The starting design was an antibody Fv modelled against TusA (tRNA 2-thiouridine synthesizing protein A) from Nitrososphaerota.

Target sequence: MKLMTEDLNISQILDQKGLLCPLPIINTAKEISKLSSGQILKVIATDPGAPIDFEGWAHTTGNILLESTVEETSPKTFVFHIQKK

Starting design, numbered sequentially along each chain: VH: QVQLVQSGAEVKKPGASVKVSCKASGYTFTEDVIHWVRQAPGQGLEWMGYIYPKTGYINYHQNFKDRVTMTRDTSISTAYMELSRLRSDDTAVYYCARMTIYDSDRYALDPWGQGTTVTVSS VL: DIVMSQSPSSLSASVGDRVTITCKSSQSRFSSDSGSRRLAWYQQKPGKSPKLLIYWASKRESGVPDRFSGSGSGTDFTLTISSLQPEDFATYYCQQSSFIVTFGQGTKLEIK

The two are predicted to dock like this:
């Protein structure tokens, strides 16, 4: 079973393109703290390390990484949908 | 040119705390991450965590989370690591090291401080 | 946590020898090109701080002799010294970087 982005009710979008580790994680932690449980944050990044960072961060914090995808832009764009615990 | 200079050696008794300082120069202190790594005698490198000086954001290794406090003072470009409730097996050399965030394919620690020897003995 | 397993833990070699040290990650999800290349190698001599040799799995730090090379991706990485010099006898560590940082246990390279 897969989740499509058009099926998600996104509460907030955080653009982190051009930022490097650990900045996307730091900014995501700040933004998700403003959300209520169950709300979804969409994060957009270009750091090639972002997929691994967000996976580890979500696991450690208990937030749910609903989707992690790659868009073939130049540079590549990584898109994360994170549900606040 | 880029340099991390740490505070001097410490001798402590079990149960005490130690606070190690790491003064940065040669770059803008708030733009890069400071990691803390320790090395017990004859042992390998053990990562303790990092601080991002611009915001104070902290990521501790779970093994240290209950006993370590990482702070910084941006006005003097200095990071601090404090370890409490010391045990004899906390005897180690404690290093600070910089991880630059301006190079997307680097993700490495350079430079390292000279190290601070902390000895915990009765 | 991610475990970085280095092999061998020690070895003896002679000046002029070709030496290969390996580092294996427990994290299989590192098989992607970009994430898996966050791997560095350090040299440490007794009483000294570690010195960065290789970053991004295969990129040589400025000032590091070209006899040092790094390769690998995914879970398996190598550091190769093509012709050992007297100053290369030291302990070598790999390091992965993700949400956390993990070092290998180290490889002590001794003169035969």
């Amino acid at each position: 079973m897969k989740l499509m982005t058009e099926d998600l009710n996104i509460s907030q979008i955080l653009d982190q393109k051009g930022l490097l580790c650990p900045l996307p994680i730091i900014n995501t932690a700040k933004e998700i703290s403003k959300l209520s449980s169950g709300q979804i944050l969409k994060v957009i990044a270009t750091d090639p390390g972002a997929p691994i960072d967000f996976e580890g961060w979500a696991h450690t914090t208990g937030n749910i990484l609903l989707e992690s995808t790659v868009e073939e832009t130049s540079p590549k764009t990584f898109v994360f949908h994170i549900q606040k615990k | 040119q880029v340099q991390l200079v740490q505070s001097g050696a410490e001798v402590k008794k079990p149960g005490a705390s130690v606070k190690v300082s790491c003064k940065a120069s040669g770059y803008t202190f708030t733009e890069d991450v400071i990691h803390w790594v320790r090395q017990a005698p004859g042992q390998g490198l053990e990562w303790m965590g990092y601080i991002y000086p611009k915001t104070g954001y902290i990521n501790y290794h779970q093994n240290f989370k209950d006993r370590v406090t990482m702070t910084r003072d941006t006005s003097i470009s200095t990071a601090y690591m404090e370890l409490s409730r010391l045990r004899s097996d906390d005897t180690a050399v404690y290093y600070c090291a910089r991880m630059t965030i301006y190079d997307s394919d680097r993700y490495a620690l350079d430079p390292w401080g000279q190290g601070t020897t902390v000895t915990v003995s009765s | 946590d991610i475990v970085m397993s280095q092999s061998p833990s020690s070895l003896s070699a002679s000046v002029g020898d070709r030496v290969t040290i390996t580092c294996k990650s427990s994290q299989s999800r590192f098989s992607s090109d970009s994430g898996s290349r966050r791997l560095a190698w350090y040299q440490q001599k007794p009483g000294k701080s570690p010195k960065l040799l290789i970053y991004w799995a295969s990129k040589r730090e400025s000032g590091v002799p070209d006899r040092f090379s790094g390769s690998g991706s995914g879970t398996d990485f190598t550091l190769t010294i093509s012709s050992l010099q007297p100053e290369d006898f030291a302990t070598y560590y790999c390091q992965q970087s993700s949400f956390i940082v993990t070092f290998g246990q180290g490889t002590k390279l001794e003169i035969k």

Heavy-chain Val33, Tyr50, Tyr52, Tyr57, Ile101 and Ser104 covered a hydrophobic stretch of the target comprising Leu20, Pro22, Leu23 and Ile26, while heavy-chain Tyr107 lay against target Cys21 and hydrogen-bonded to Asp47. Light-chain Arg29 and Arg38 formed salt bridges with target Glu55 and Asp53, respectively, and light-chain Phe99 rested on target Gly56, Trp57 and Thr60. All structures and binding changes described here were computed by a model that scores predicted interfaces, and none was measured.

Light-chain Arg38Gln + Ser98Asn ranked far worse than the starting design and was dropped. Arg38 had paired with target Asp53 and hydrogen-bonded to the Gly49 backbone, whereas Ser98 had only grazed the target. Losing the positive charge is a plausible cause, although the variant could not be placed reliably.

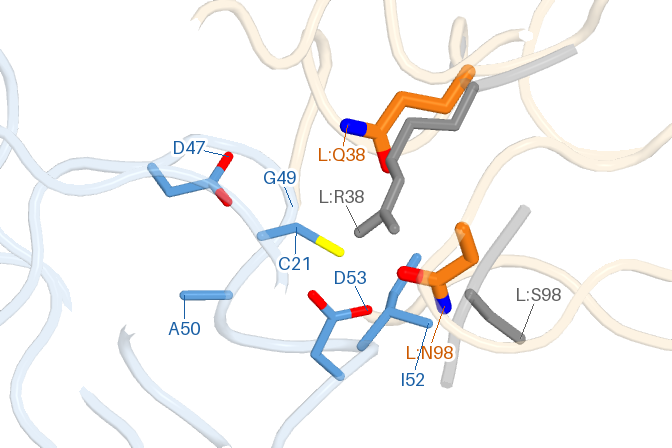
Light-chain Arg38Gln + Ser98Asn laid onto the earlier pose near target Gly49, Ile52 and Asp53, with old side chains gray, new ones orange and target residues blue. Throughout, dashed lines are the polar contacts of just the one model drawn; the text goes by what most predictions agree on, which may be fewer bonds.

Heavy-chain Tyr57Thr + Tyr102Thr was predicted to diminish binding. Tyr57 had leaned on target Ile26, and Tyr102 had brushed target Leu20. Threonine may be too short to replace the ring against Ile26, but no dependable pose was available to confirm this.

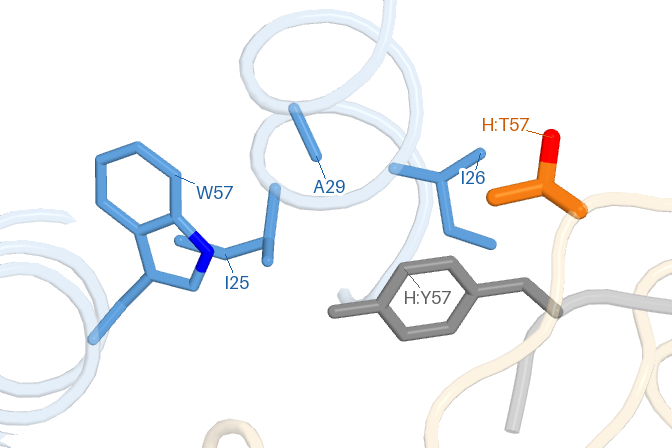
Heavy-chain Tyr57Thr with target Ile25, Ile26, Ala29 and Trp57.

The variant with heavy-chain Val33Glu + light-chain Gly35Ala was far inferior by the score. Val33 had sat against target Pro22, while Gly35 had skimmed target Pro48 and Ile52. The new arrangement was uncertain, but burying a carboxylate against a nonpolar proline ring would probably be costly.

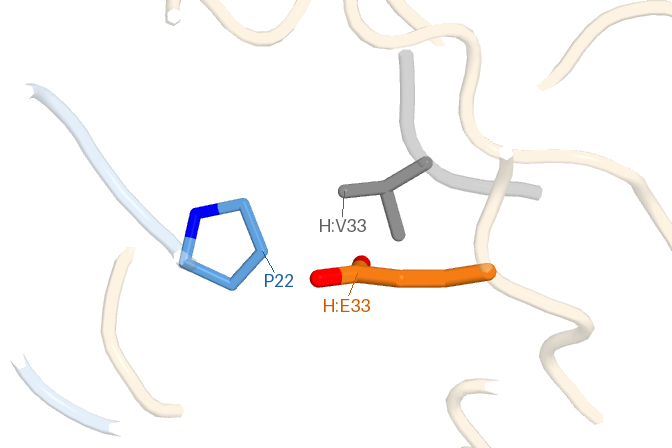
Heavy-chain Val33Glu beside target Pro22.

Heavy-chain Met99Gln + Ile101Val + light-chain Phe99Tyr ranked better and became the working design. Gln99 lightly touched target Cys21 and Pro22, where methionine had made no lasting contact, and Val101 met target Pro22 as well as Leu23. Light-chain Tyr99 kept the ring's packing and added target Ile25, although its backbone hydrogen bond to Asp53 was absent in this model. Broader packing may explain the gain, which cannot be assigned to one change.

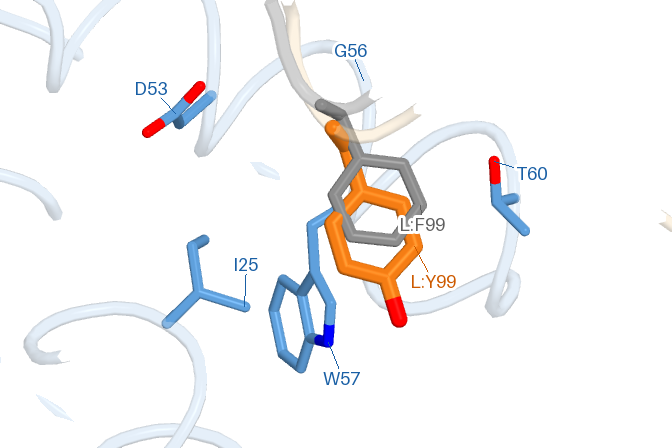
Light-chain Phe99Tyr among target Ile25, Gly56, Trp57 and Thr60.

Against this working design, light-chain Arg29Asn + Tyr99Ile was inferior by the score. Position 29 only grazed target Ile52, both before and after. Ile99 settled against target Asp53 and gave up Ile25, Gly56, Trp57 and Thr60, suggesting that a short branched side chain could not span this helical surface. A new backbone hydrogen bond between heavy-chain Val101 and target Leu20 did not compensate.

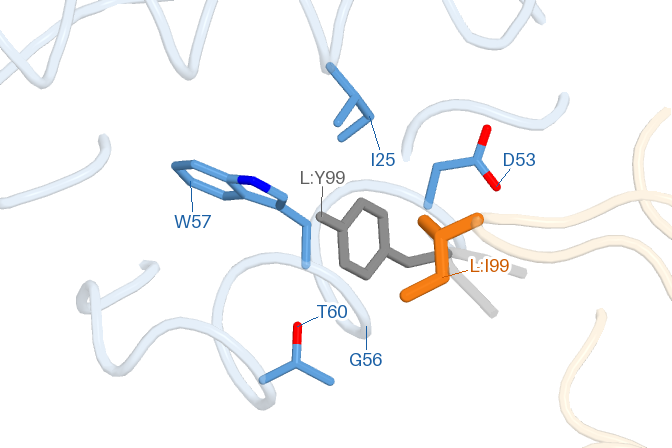
Light-chain Tyr99Ile with target Ile25, Asp53, Gly56, Trp57 and Thr60.

Heavy-chain Ser104Thr + light-chain Arg29Thr + Arg38Glu ranked worse. In place of arginine's salt bridge and hydrogen bond, Glu38 put a negative charge near target Asp47 and Asp53, which probably repelled it. Heavy-chain Thr104 also lost contact with target Leu20, while light-chain Thr29 remained peripheral.

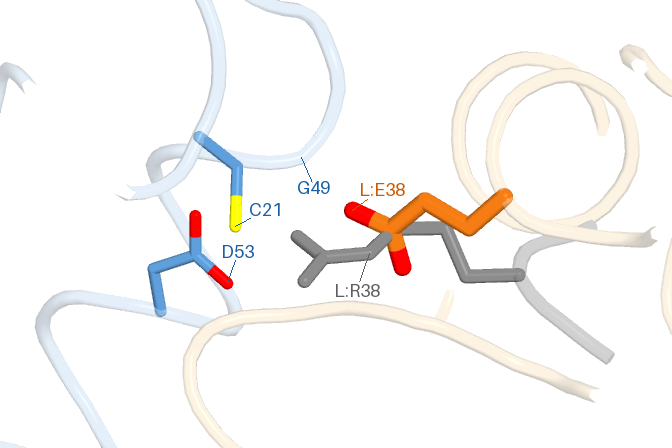
Light-chain Arg38Glu near target Cys21, Gly49 and Asp53.

With heavy-chain Val33Ile + Tyr50Phe + Tyr52Phe, the ranking was essentially unchanged, and the working design was retained. Ile33 and Phe50 still covered target Pro22, and Phe52 still covered target Leu23 and Ile26. This patch appeared to need nonpolar surface more than the tyrosine hydroxyls.

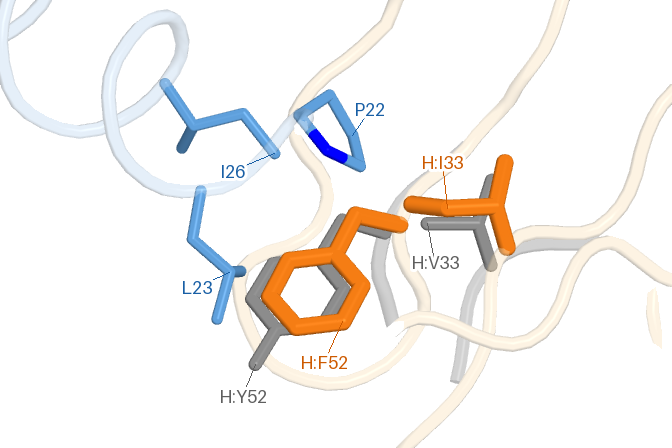
Heavy-chain Val33Ile + Tyr52Phe with target Pro22, Leu23 and Ile26.

Heavy-chain Tyr102Arg + Asp105Glu was predicted to boost binding greatly and was carried forward. Arg102, like the tyrosine, merely brushed target Leu20, and Glu105 just reached target Pro48, so their own contacts do not explain the gain. Nearby heavy-chain Tyr107, however, now packed against target Gly49 and hydrogen-bonded to its backbone, which suggests an indirect effect on how the loop sat.

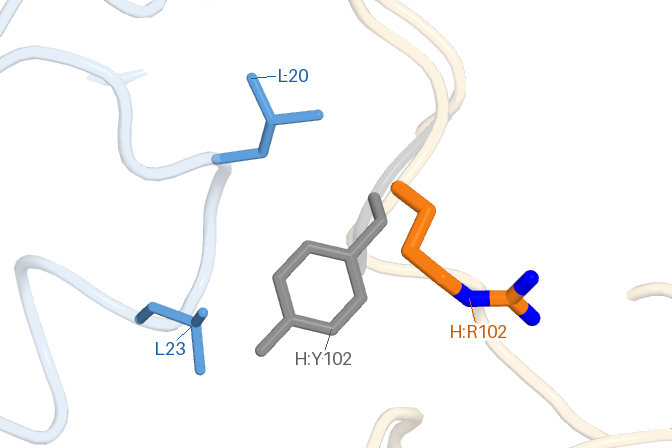
Heavy-chain Tyr102Arg near target Leu20 and Leu23.

Light-chain Arg29Asn + Ile100His ranked far worse than the updated working design. Arg29 had made only glancing contact with target Ile52, Glu55 and His59, as had Ile100 with target Thr60. The variant had no well-defined pose, and these slight contacts leave the large drop unexplained.

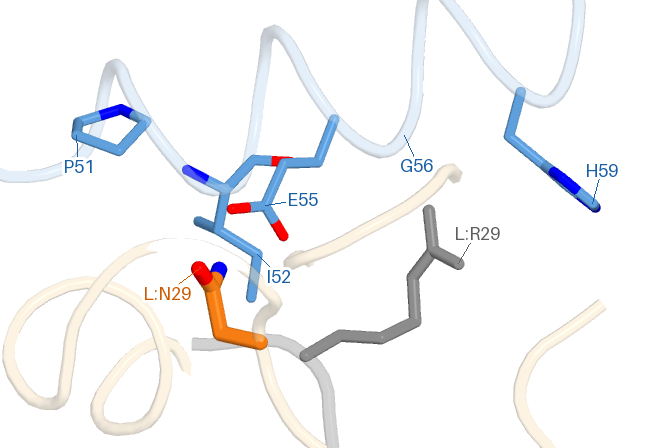
Light-chain Arg29Asn laid onto the earlier pose near target Ile52, Glu55 and His59.

Heavy-chain Glu105Tyr + light-chain Ser36Gln + Tyr99Leu was predicted to diminish binding sharply. Leu99 retained much of the tyrosine's packing but lost target Thr60 and the hydrogen bond to Asp53, while the other new side chains made little or no contact. The pose shifted, and despite new contacts elsewhere, heavy-chain Tyr107 and light-chain Arg38 both lost their hydrogen bonds to target Gly49, which may have contributed.

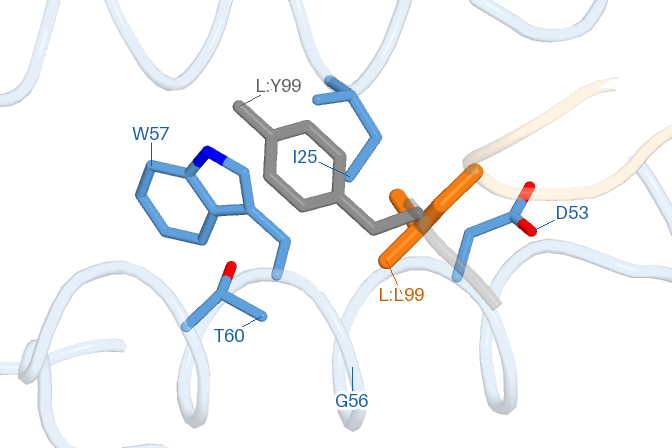
Light-chain Tyr99Leu among target Ile25, Asp53, Gly56, Trp57 and Thr60.

By the score, light-chain Arg38Gln + Ser98Ala was far inferior. Both original residues had lain against target Ile52, with Arg38 also bonding to target Gly49 and Asp53. The variant adopted a different pose in which both replacements met target Leu20, consistent with the arginine helping to orient the antibody.

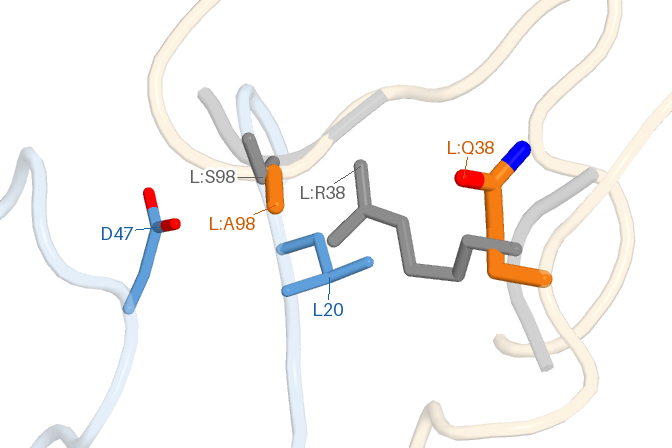
Light-chain Arg38Gln + Ser98Ala near target Leu20 and Asp47, with the old binder laid onto the new pose.

Heavy-chain Gln99Met + Ser104Asp ranked far worse. Restoring methionine removed the faint contact with target Cys21 and Pro22, while Asp104 pressed against target Leu20, a hydrophobic partner ill suited to a charge. Heavy-chain Tyr107 also lost its packing against target Asp47 and its hold on Gly49, so the loop may have been disturbed.

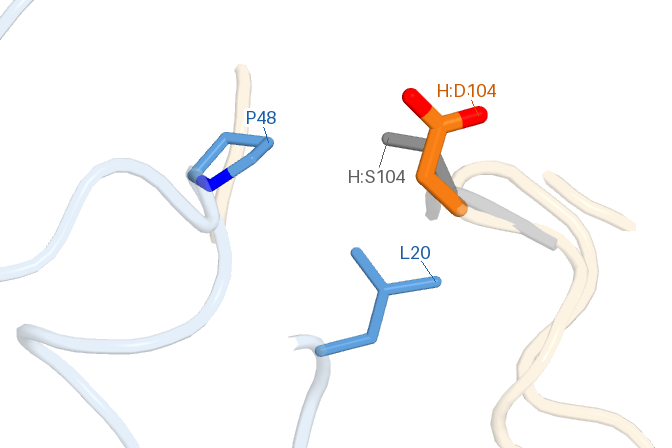
Heavy-chain Ser104Asp with target Leu20 and Pro48.

Light-chain Phe30Tyr + Ser34Ala + Ser98Thr was inferior by the score. Ala34 gained contact with target Pro48 and Thr98 stayed on target Ile52, but Tyr30 only skimmed that isoleucine, which phenylalanine had covered. Heavy-chain Tyr107 again loosened from target Asp47 and Gly49, and either loss could have outweighed the added contact.

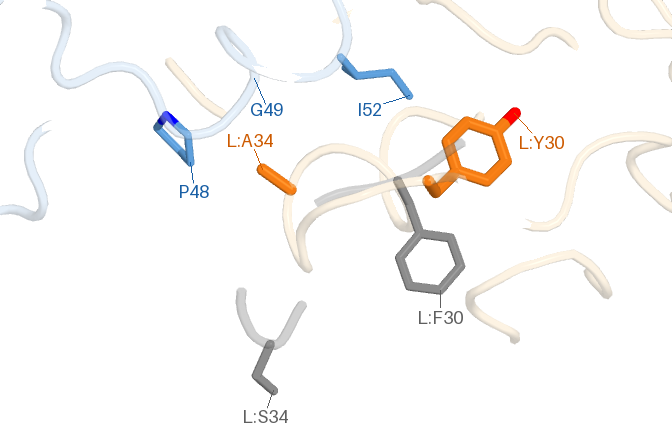
Light-chain Phe30Tyr + Ser34Ala near target Pro48, Gly49 and Ile52, with the old binder laid onto the new pose.

The changes light-chain Asp33Glu + Tyr99Phe were predicted to diminish binding. Position 33 made no steady contact either way. Phe99 kept the tyrosine's packing but lacked its backbone hydrogen bond to target Asp53, and heavy-chain Tyr107 lost packing against target Asp47 and Gly49. Phenylalanine had made that backbone bond in the starting design, so any benefit of the hydroxyl may have been indirect.

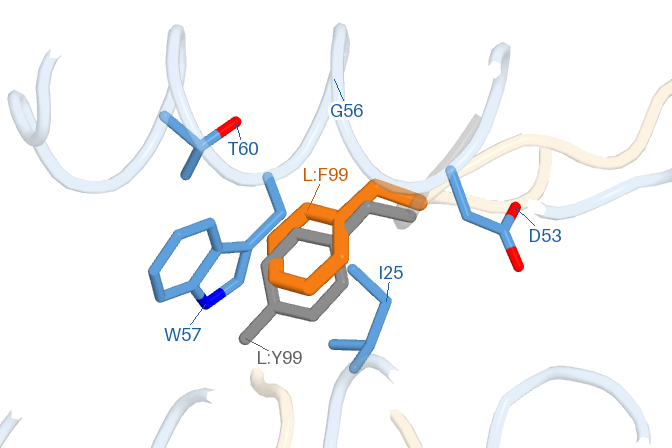
Light-chain Tyr99Phe with target Ile25, Asp53, Gly56, Trp57 and Thr60.

Heavy-chain Tyr52Phe + Ser104Gly + Tyr107Asp ranked worse. Phe52 preserved its contacts and Gly104 stayed marginal, but Asp107 only grazed target Cys21, giving up the tyrosine's packing and its hydrogen bonds to target Asp47 and Gly49. Light-chain Arg38 lost its bond to Gly49 too. Replacing a ring with a short acid near an acidic target residue was the likeliest cause.

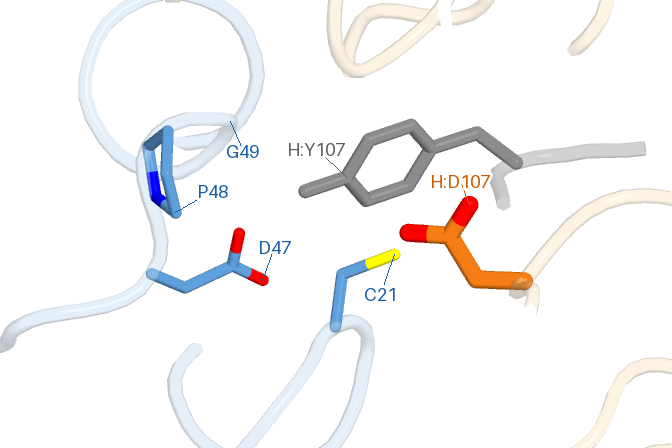
Heavy-chain Tyr107Asp near target Cys21, Asp47, Pro48 and Gly49.

The best design overall carried heavy-chain Met99Gln + Ile101Val + Tyr102Arg + Asp105Glu + light-chain Phe99Tyr. It ranked far better than the starting design, and its interface was predicted with moderate confidence.

Final design: VH: QVQLVQSGAEVKKPGASVKVSCKASGYTFTEDVIHWVRQAPGQGLEWMGYIYPKTGYINYHQNFKDRVTMTRDTSISTAYMELSRLRSDDTAVYYCARQTVRDSERYALDPWGQGTTVTVSS VL: DIVMSQSPSSLSASVGDRVTITCKSSQSRFSSDSGSRRLAWYQQKPGKSPKLLIYWASKRESGVPDRFSGSGSGTDFTLTISSLQPEDFATYYCQQSSYIVTFGQGTKLEIK

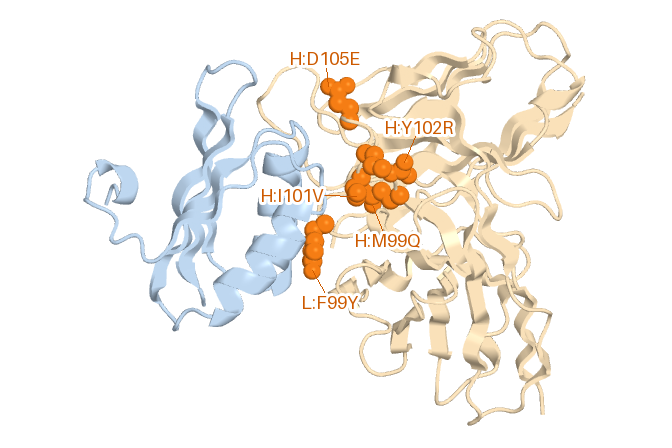
The final complex, with the target pale blue, the binder pale orange and side chains that differ from the start as orange spheres.

Taken together, the predictions favored nonpolar cover for target Pro22, Leu23 and Ile26, supplied by aliphatic residues at heavy-chain 33 and 101 and aromatic rings at heavy-chain 50, 52 and 57. Around target Asp47, Gly49 and Asp53, they favored heavy-chain Tyr107 and light-chain Arg38, which offered hydrogen bonds and, from the arginine, a complementary charge. Light-chain Phe30 suited target Ile52, and an aromatic residue at light-chain 99, preferably tyrosine, suited the surface of target Ile25, Gly56, Trp57 and Thr60. Heavy-chain Arg102 and Glu105 were favored as a pair despite little direct contact.

The predictions disfavored acids at heavy-chain 33, 104 and 107, loss of the positive charge at light-chain 38, and nonaromatic replacements at heavy-chain 57 or light-chain 99. Because every variant combined changes, these preferences for single positions remain inferences.